A binder for the DUF5678 domain-containing protein of Candidatus Shapirobacteria faces a chemically mixed surface. Nonpolar and charged side chains lie together across helices, strands and loops, so covering the former risks stripping water from the latter without supplying new partners. The effects described here come from structure prediction, and neither structures nor binding have been measured.

Target sequence: MDTNILQKELDYYEKNKELFLKNYSNQFLLIKNEELLGSFTNEVDAYNTGIKKLGNQAFLIKQAIQTKFIQTNYSLYSGLIHASL

The starting design, a 93-residue minibinder: SLSSLVLASLKYLAQQAMRGLLRRAVESLARALEREGGYDDLADRVRRIYRRGRRRRESDHEITFQIAQALSRFARENGDPDAESLILYAPPQ

Modelled complex:
Amino acid sequence: MDTNILQKELDYYEKNKELFLKNYSNQFLLIKNEELLGSFTNEVDAYNTGIKKLGNQAFLIKQAIQTKFIQTNYSLYSGLIHASL
Amino acid sequence: SLSSLVLASLKYLAQQAMRGLLRRAVESLARALEREGGYDDLADRVRRIYRRGRRRRESDHEITFQIAQALSRFARENGDPDAESLILYAPPQ
């Protein structure tokens, strides 16, 4: 059971964000677990590679760009859970 | 924030697609977007991507990827570049 899908991958990106922005600016990063599997100029190439390497496993495609301060709003998440019941 | 909306939507969609529940997930997502207000066009786009993919006999993972792209682009078009850069993917089982 996966109660927080792809959170490990998201945390891995944030932990290494400065290095990724320096080395892979504007590229799409294919990430699984705590590993960078590749960098690509577009998300379709990242997706196709993810399918080839990982098959039916979940993976993250994240573009390495400078982001603004992130604010979290959990009200929609509660609504999504409610709607699916 | 818009990035929270898109992230929650992407996580939800990825989780349901892995369980083989893409059709129900698309409709549940679209309804949740409509309930939030201001996202009716996005809800319609999500439904259209799903219906078009079914007509073209695309696989569930192709449809899921296209919806993930649409959600990410929506966040960029509405001024949240962090959400635009995030595509979560979980192929259906």
């Amino acid at each position: 059971m996966d109660t927080n899908i792809l959170q490990k991958e998201l945390d891995y990106y944030e932990k290494n964000k400065e290095l990724f922005l320096k080395n892979y600016s504007n590229q799409f990063l294919l990430i699984k677990n705590e590993e960078l599997l590749g960098s690509f100029t577009n998300e379709v190439d990242a997706y196709n590679t993810g399918i080839k390497k990982l098959g039916n496993q979940a993976f993250l495609i994240k573009q390495a760009i400078q982001t603004k301060f992130i604010q979290t709003n959990y009200s929609l998440y509660s609504g999504l859970i409610h709607a699916s019941l | 924030s818009l990035s929270s909306l898109v992230l929650a939507s992407l996580k939800y969609l990825a989780q349901q697609a892995m369980r083989g529940l893409l059709r129900r997930a698309v409709e549940s997502l679209a309804r949740a977007l409509e309930r939030e207000g201001g996202y009716d066009d996005l809800a319609d786009r999500v439904r259209r991507i799903y219906r078009r993919g079914r007509r073209r006999r695309e696989s569930d993972h192709e449809i899921t990827f296209q919806i993930a792209q649409a959600l990410s682009r929506f966040a960029r078009e509405n001024g949240d570049p962090d959400a635009e850069s995030l595509i979560l993917y979980a192929p259906p089982q």

Initially, binder helix 4 lies against target E43, V44 and Y47, helix 1 reaches target I5 and Q7, and a loop meets target K62, Q63 and I65. Each step makes substitutions in the binder and compares the result with the baseline, the best design so far.

## Step 1: A14M and Q69N

With A14M and Q69N, the binder is predicted to bind more weakly, and the baseline stands. In helix 1, A14 only grazes target I5, while Q69 in helix 4 packs against target E43 and hydrogen-bonds to it. Methionine may crowd the first site, or the shorter asparagine may fall short of the second, but the variant has no reliable pose to inspect.

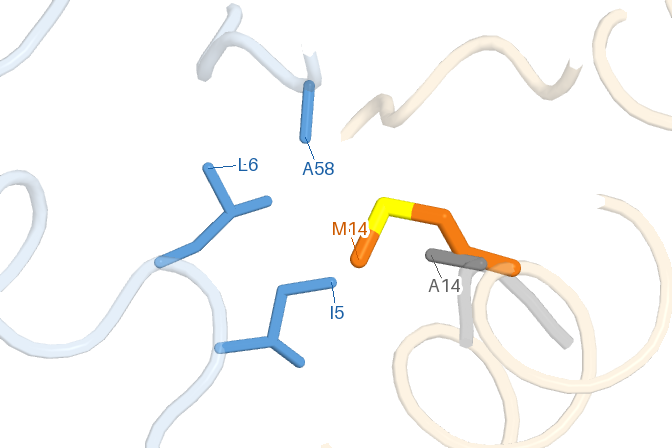
A14M near target I5, L6 and A58, with the old side chain gray, the new one orange and target residues blue. These views use one predicted model apiece and draw its polar contacts as dashes; the discussion ignores those that don't recur across predictions.

## Step 2: R31E

R31E is predicted to tighten binding and becomes the baseline. Neither arginine nor glutamate at this helix 2 position touches the target consistently, so contacts do not explain the gain. The charge reversal may act within the arginine-rich helix itself.

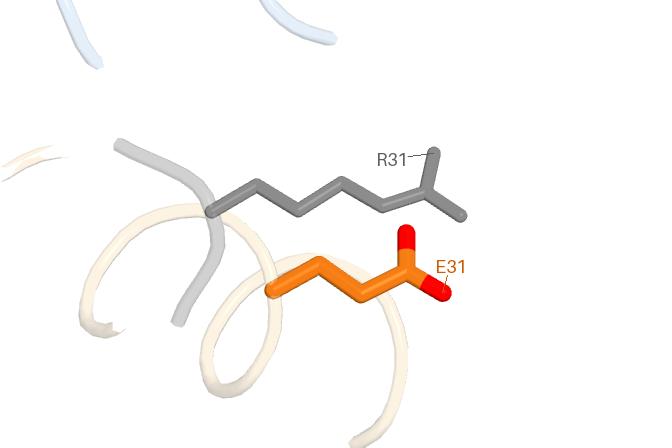
R31E, with no target residue close enough to draw.

## Step 3: A14S and R73Y

Combining A14S with R73Y makes predicted binding much weaker, and both are discarded. Serine puts a hydroxyl where alanine brushed target I5, and tyrosine cannot reproduce the salt bridge from R73, in helix 4, to target E43. With no dependable pose, the two effects remain entangled.

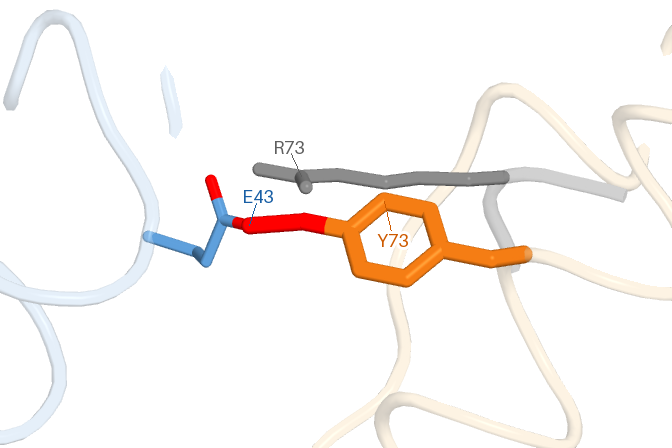
R73Y beside target E43.

## Step 4: E62D and A90N

The variant carrying E62D and A90N is predicted to bind far more weakly and is set aside. E62 in helix 4 and A90 in a loop have only glancing contacts, with target Y47 and A58 respectively. These hardly account for so large a loss, and the new pose is uncertain.

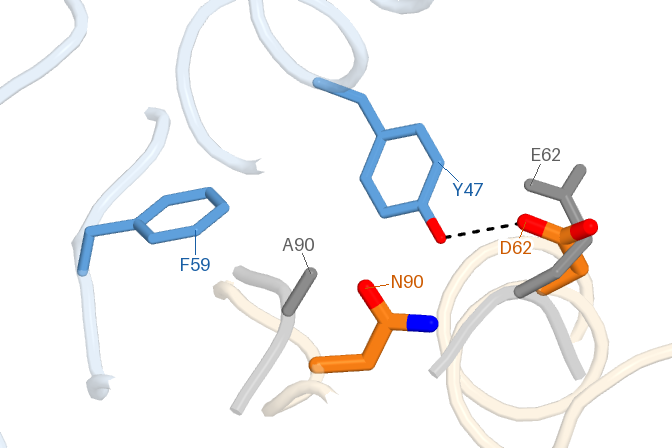
A90N and E62D with target Y47 and F59.

## Step 5: N78Q

N78Q sharply weakens predicted binding, so asparagine stays. This helix 4 residue has no lasting target contact, yet one extra methylene leaves the complex without a convincing pose. An effect on the binder's own fold is possible.

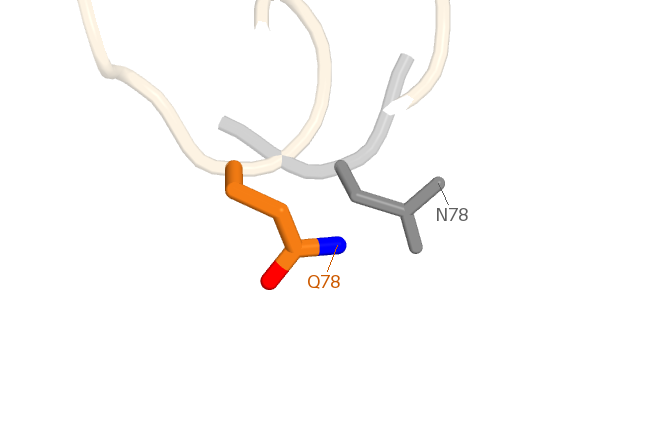
N78Q, with no target residue within drawing range.

## Step 6: I87A and L88I

Predicted binding is much weaker with I87A and L88I, and neither is kept. Both lie in the binder's strand, where I87 lightly touches target L60 and I61, and L88 brushes L60. Removing nonpolar bulk or moving a branch toward the backbone could spoil this fit, though no trustworthy pose emerges.

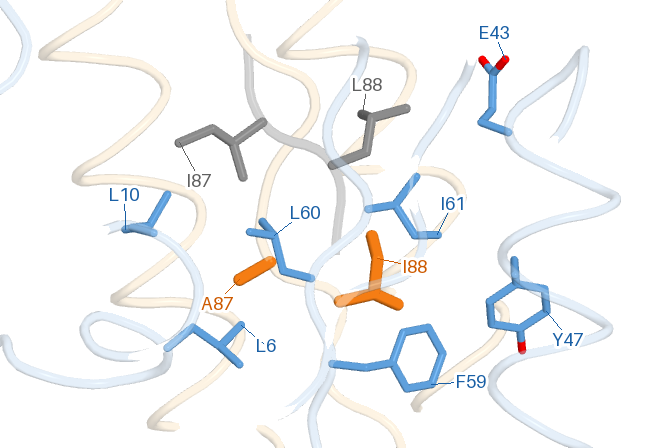
L88I and I87A, laid onto the baseline pose, near target L6, L10, L60 and I61.

## Step 7: F65M and L88I

Pairing F65M with L88I again gives a binder predicted to bind far more weakly, and the baseline holds. The ring of F65, in helix 4, rests on target E43, V44 and Y47, and flexible methionine may cover them less well. However, the pose is unresolved, and L88I, shared with the previous step, could explain both losses.

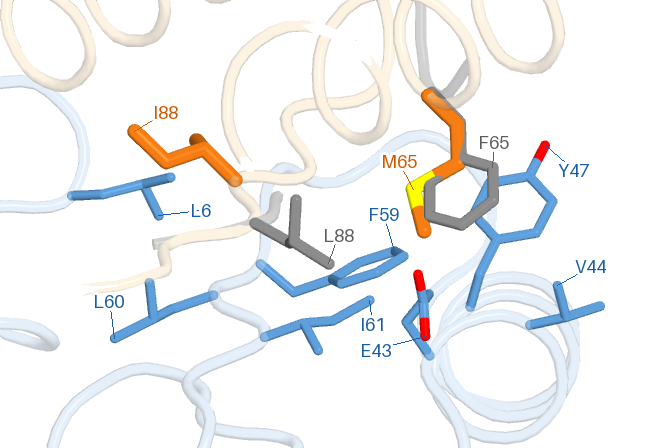
L88I and F65M, laid onto the baseline pose, near target L6, E43, V44, Y47 and L60.

## Step 8: Q69R and S85G

With Q69R and S85G, the design is predicted to bind much more tightly, and it becomes the baseline. R69 still packs on target E43, giving up glutamine's hydrogen bond but bringing a complementary charge. In the loop before the binder's strand, S85 only skimmed target K62, whereas G85 forms a backbone-to-backbone hydrogen bond with target Q63. Binder E84 also gains a backbone hydrogen bond to K62. Glycine's flexibility plausibly lets the chains align, although neither substitution is tested alone.

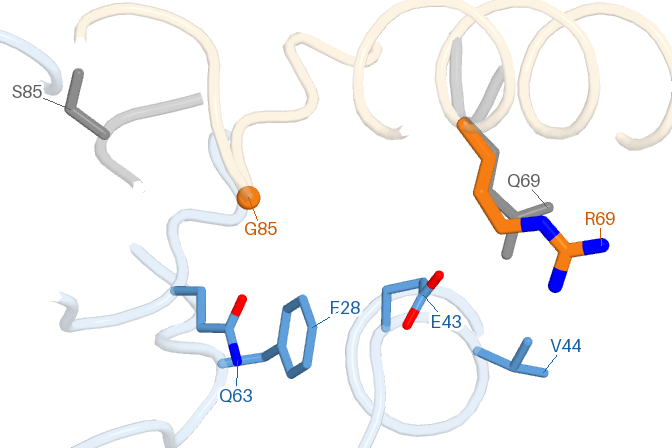
S85G and Q69R, with the old binder laid onto the new pose, near target F28, E43, V44 and Q63.

## Step 9: R24Q and R73K

R24Q and R73K leave predicted binding essentially unchanged and are not adopted. Position 24, in helix 2, loses a faint contact with target L85. Lysine at 73 keeps the positive charge but loses the salt bridge to target E43, suggesting that this baseline can do without that bridge.

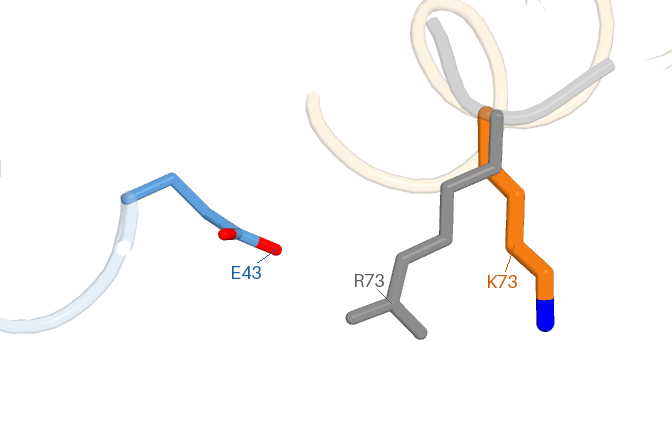
R73K beside target E43.

## Step 10: G85Q and Y89M

Introducing G85Q and Y89M greatly weakens predicted binding, so both are dropped. In the baseline, G85 pairs with the backbone of target Q63. Y89, in the strand, pairs with that of target F59 while packing among target Y47, I51 and F59. The variant lacks a credible pose, perhaps because it loses both a flexible residue and a broad ring.

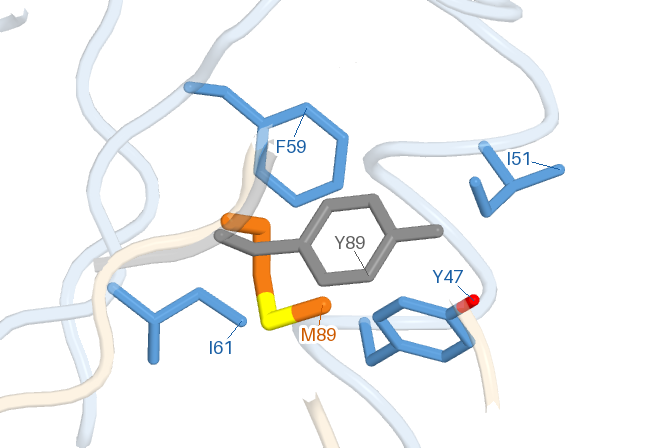
Y89M among target Y47, I51, F59 and I61.

## Step 11: I87F and Y89R

A binder with I87F and Y89R is predicted to bind far more weakly and is passed over. I87 now packs on target E43 and I61 and shares a backbone hydrogen bond with I61. Phenylalanine may be too bulky there, while arginine brings charge to the largely nonpolar patch that Y89 covers. No reliable pose distinguishes these explanations.

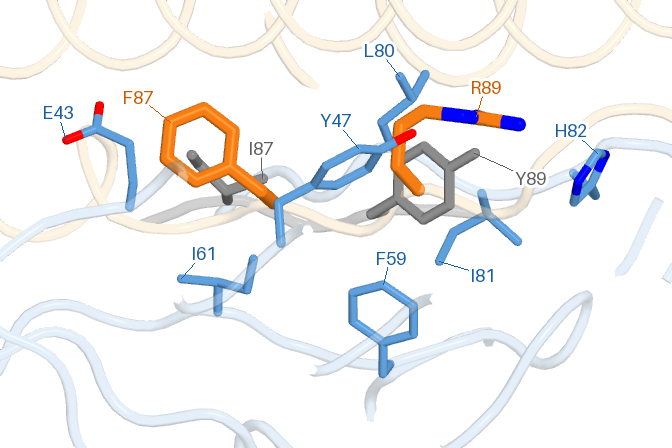
Y89R and I87F near target E43, Y47, F59 and I61.

## Step 12: S4D and Y12E

S4D with Y12E yields much weaker predicted binding, leaving the baseline in place. Loop position 4 has no persistent contact before or after. Y12 in helix 1 packs on target Y77 and I81, contacts that glutamate loses. Lost nonpolar packing is a plausible cause, though the added negative charges may also matter.

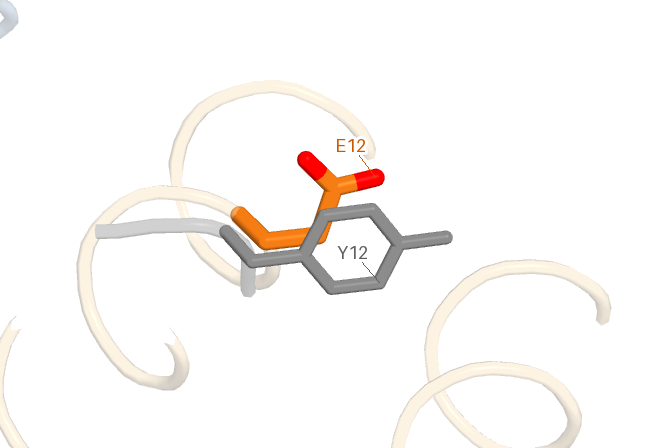
Y12E, with the old binder laid onto the new pose and no target residue near enough to draw.

## Step 13: Q16M and L86V

The design with Q16M and L86V is predicted to bind more tightly and takes over as the baseline. In helix 1, M16 just reaches target M1, where glutamine had no regular contact. In the strand, V86 retains leucine's packing on target L10 and K62 but gives up L60. Binder Y12 now packs on target M1, and R76 on target I65. Valine's preference for strands may help, as may the nonpolar contacts around M1.

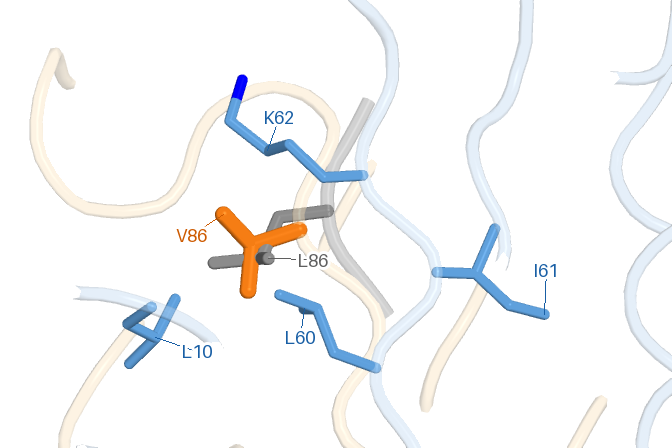
L86V beside target L10, L60, I61 and K62.

## Step 14: R19V

After R19V, predicted binding is about the same, and arginine is retained. Valine loses a marginal contact between helix 1 and target M1, which apparently contributes little.

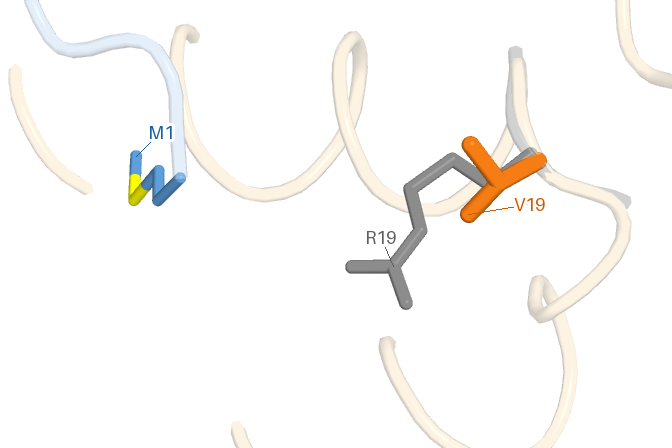
R19V near target M1.

## Step 15: G85I and Y89M

Together, G85I and Y89M are predicted to weaken binding greatly and are not carried forward. The pose shifts: I85 packs on target K62 instead of pairing with Q63, and M89 leaves target Y47, I51 and F59 for I5 and A58, losing its backbone hydrogen bond. Binder H61 moves onto target Y47 and I51, but E84 loses its bond to target K62, and Y12 and R76 lose their packing. Disrupted strand pairing is the likely cost, although positions 85 and 89 again change together.

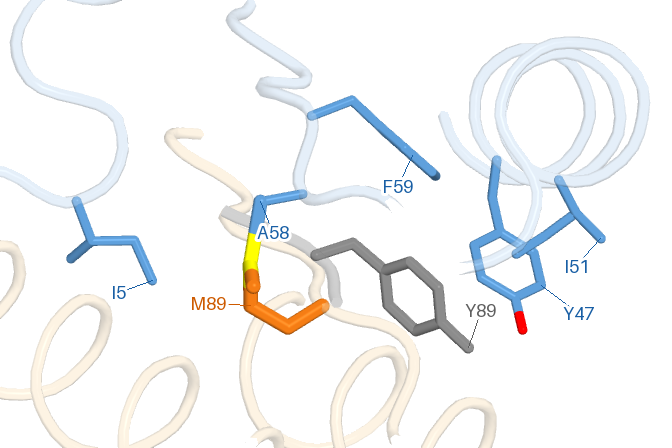
Y89M near target I5, Y47, I51, A58 and F59.

## Step 16: A14S and Q15H

With A14S and Q15H, the binder is predicted to bind much more weakly, and the baseline remains. S14 grazes target I5 as alanine did. Q15 packs on target M1 and I5 and hydrogen-bonds to the backbone of target D2, whereas histidine keeps only M1. The pose shifts, turning helix 1 toward target L76 and Y77 and parting V86 from target L10. Glutamine may anchor this helix, but A14S, also present in step 3, cannot be excluded as the cause.

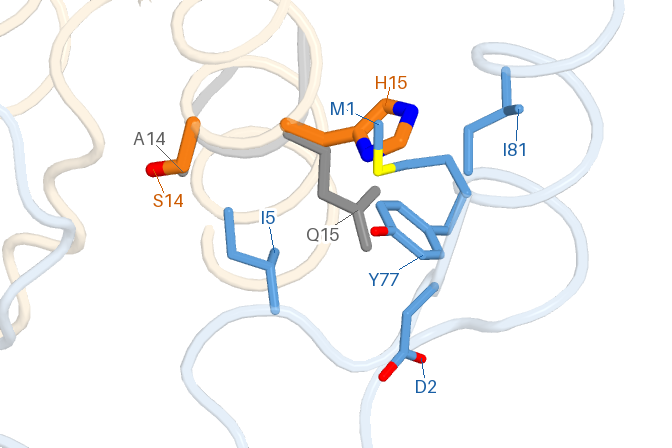
Q15H and A14S, with the old binder laid onto the new pose, near target M1, D2, I5, Y77 and I81.

## What the predictions favor

The best design comes from step 13 and carries Q16M, R31E, Q69R, S85G and L86V. It has a confidently modelled interface and is predicted to bind far more tightly than the starting design.

Final sequence: SLSSLVLASLKYLAQMAMRGLLRRAVESLAEALEREGGYDDLADRVRRIYRRGRRRRESDHEITFQIARALSRFARENGDPDAEGVILYAPPQ

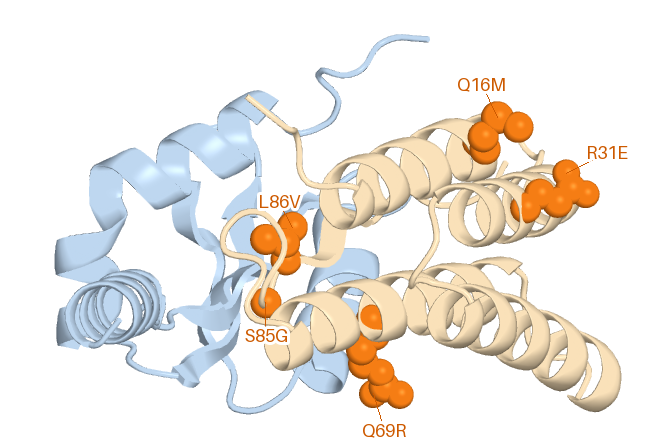
The final complex, with the target pale blue, the binder pale orange and side chains that differ from the start as orange spheres.

The predictions favor a binder that pairs its backbone with target F59, I61 and Q63, through positions 89, 87 and 85. Glycine suits 85, followed by nonpolar side chains: valine at 86 and leucine at 88 against target L10, isoleucine at 87 against I61, and tyrosine at 89 among Y47, I51 and F59.

On one flank, the favored design places aromatic F65 over target V44 and Y47 and positive side chains near target E43, although the R73 salt bridge appears dispensable. On the other, binder K11, Y12 and Q15 meet the target's N-terminus, with Y12 providing packing and the other two adding hydrogen bonds.

Though the evidence comes mostly from paired substitutions, the predictions discourage large side chains at 85, loss of the rings at 12, 65 and 89, and reshaping of 15, 87 or 88. They also favor keeping N78, since even a conservative change away from the interface can be costly.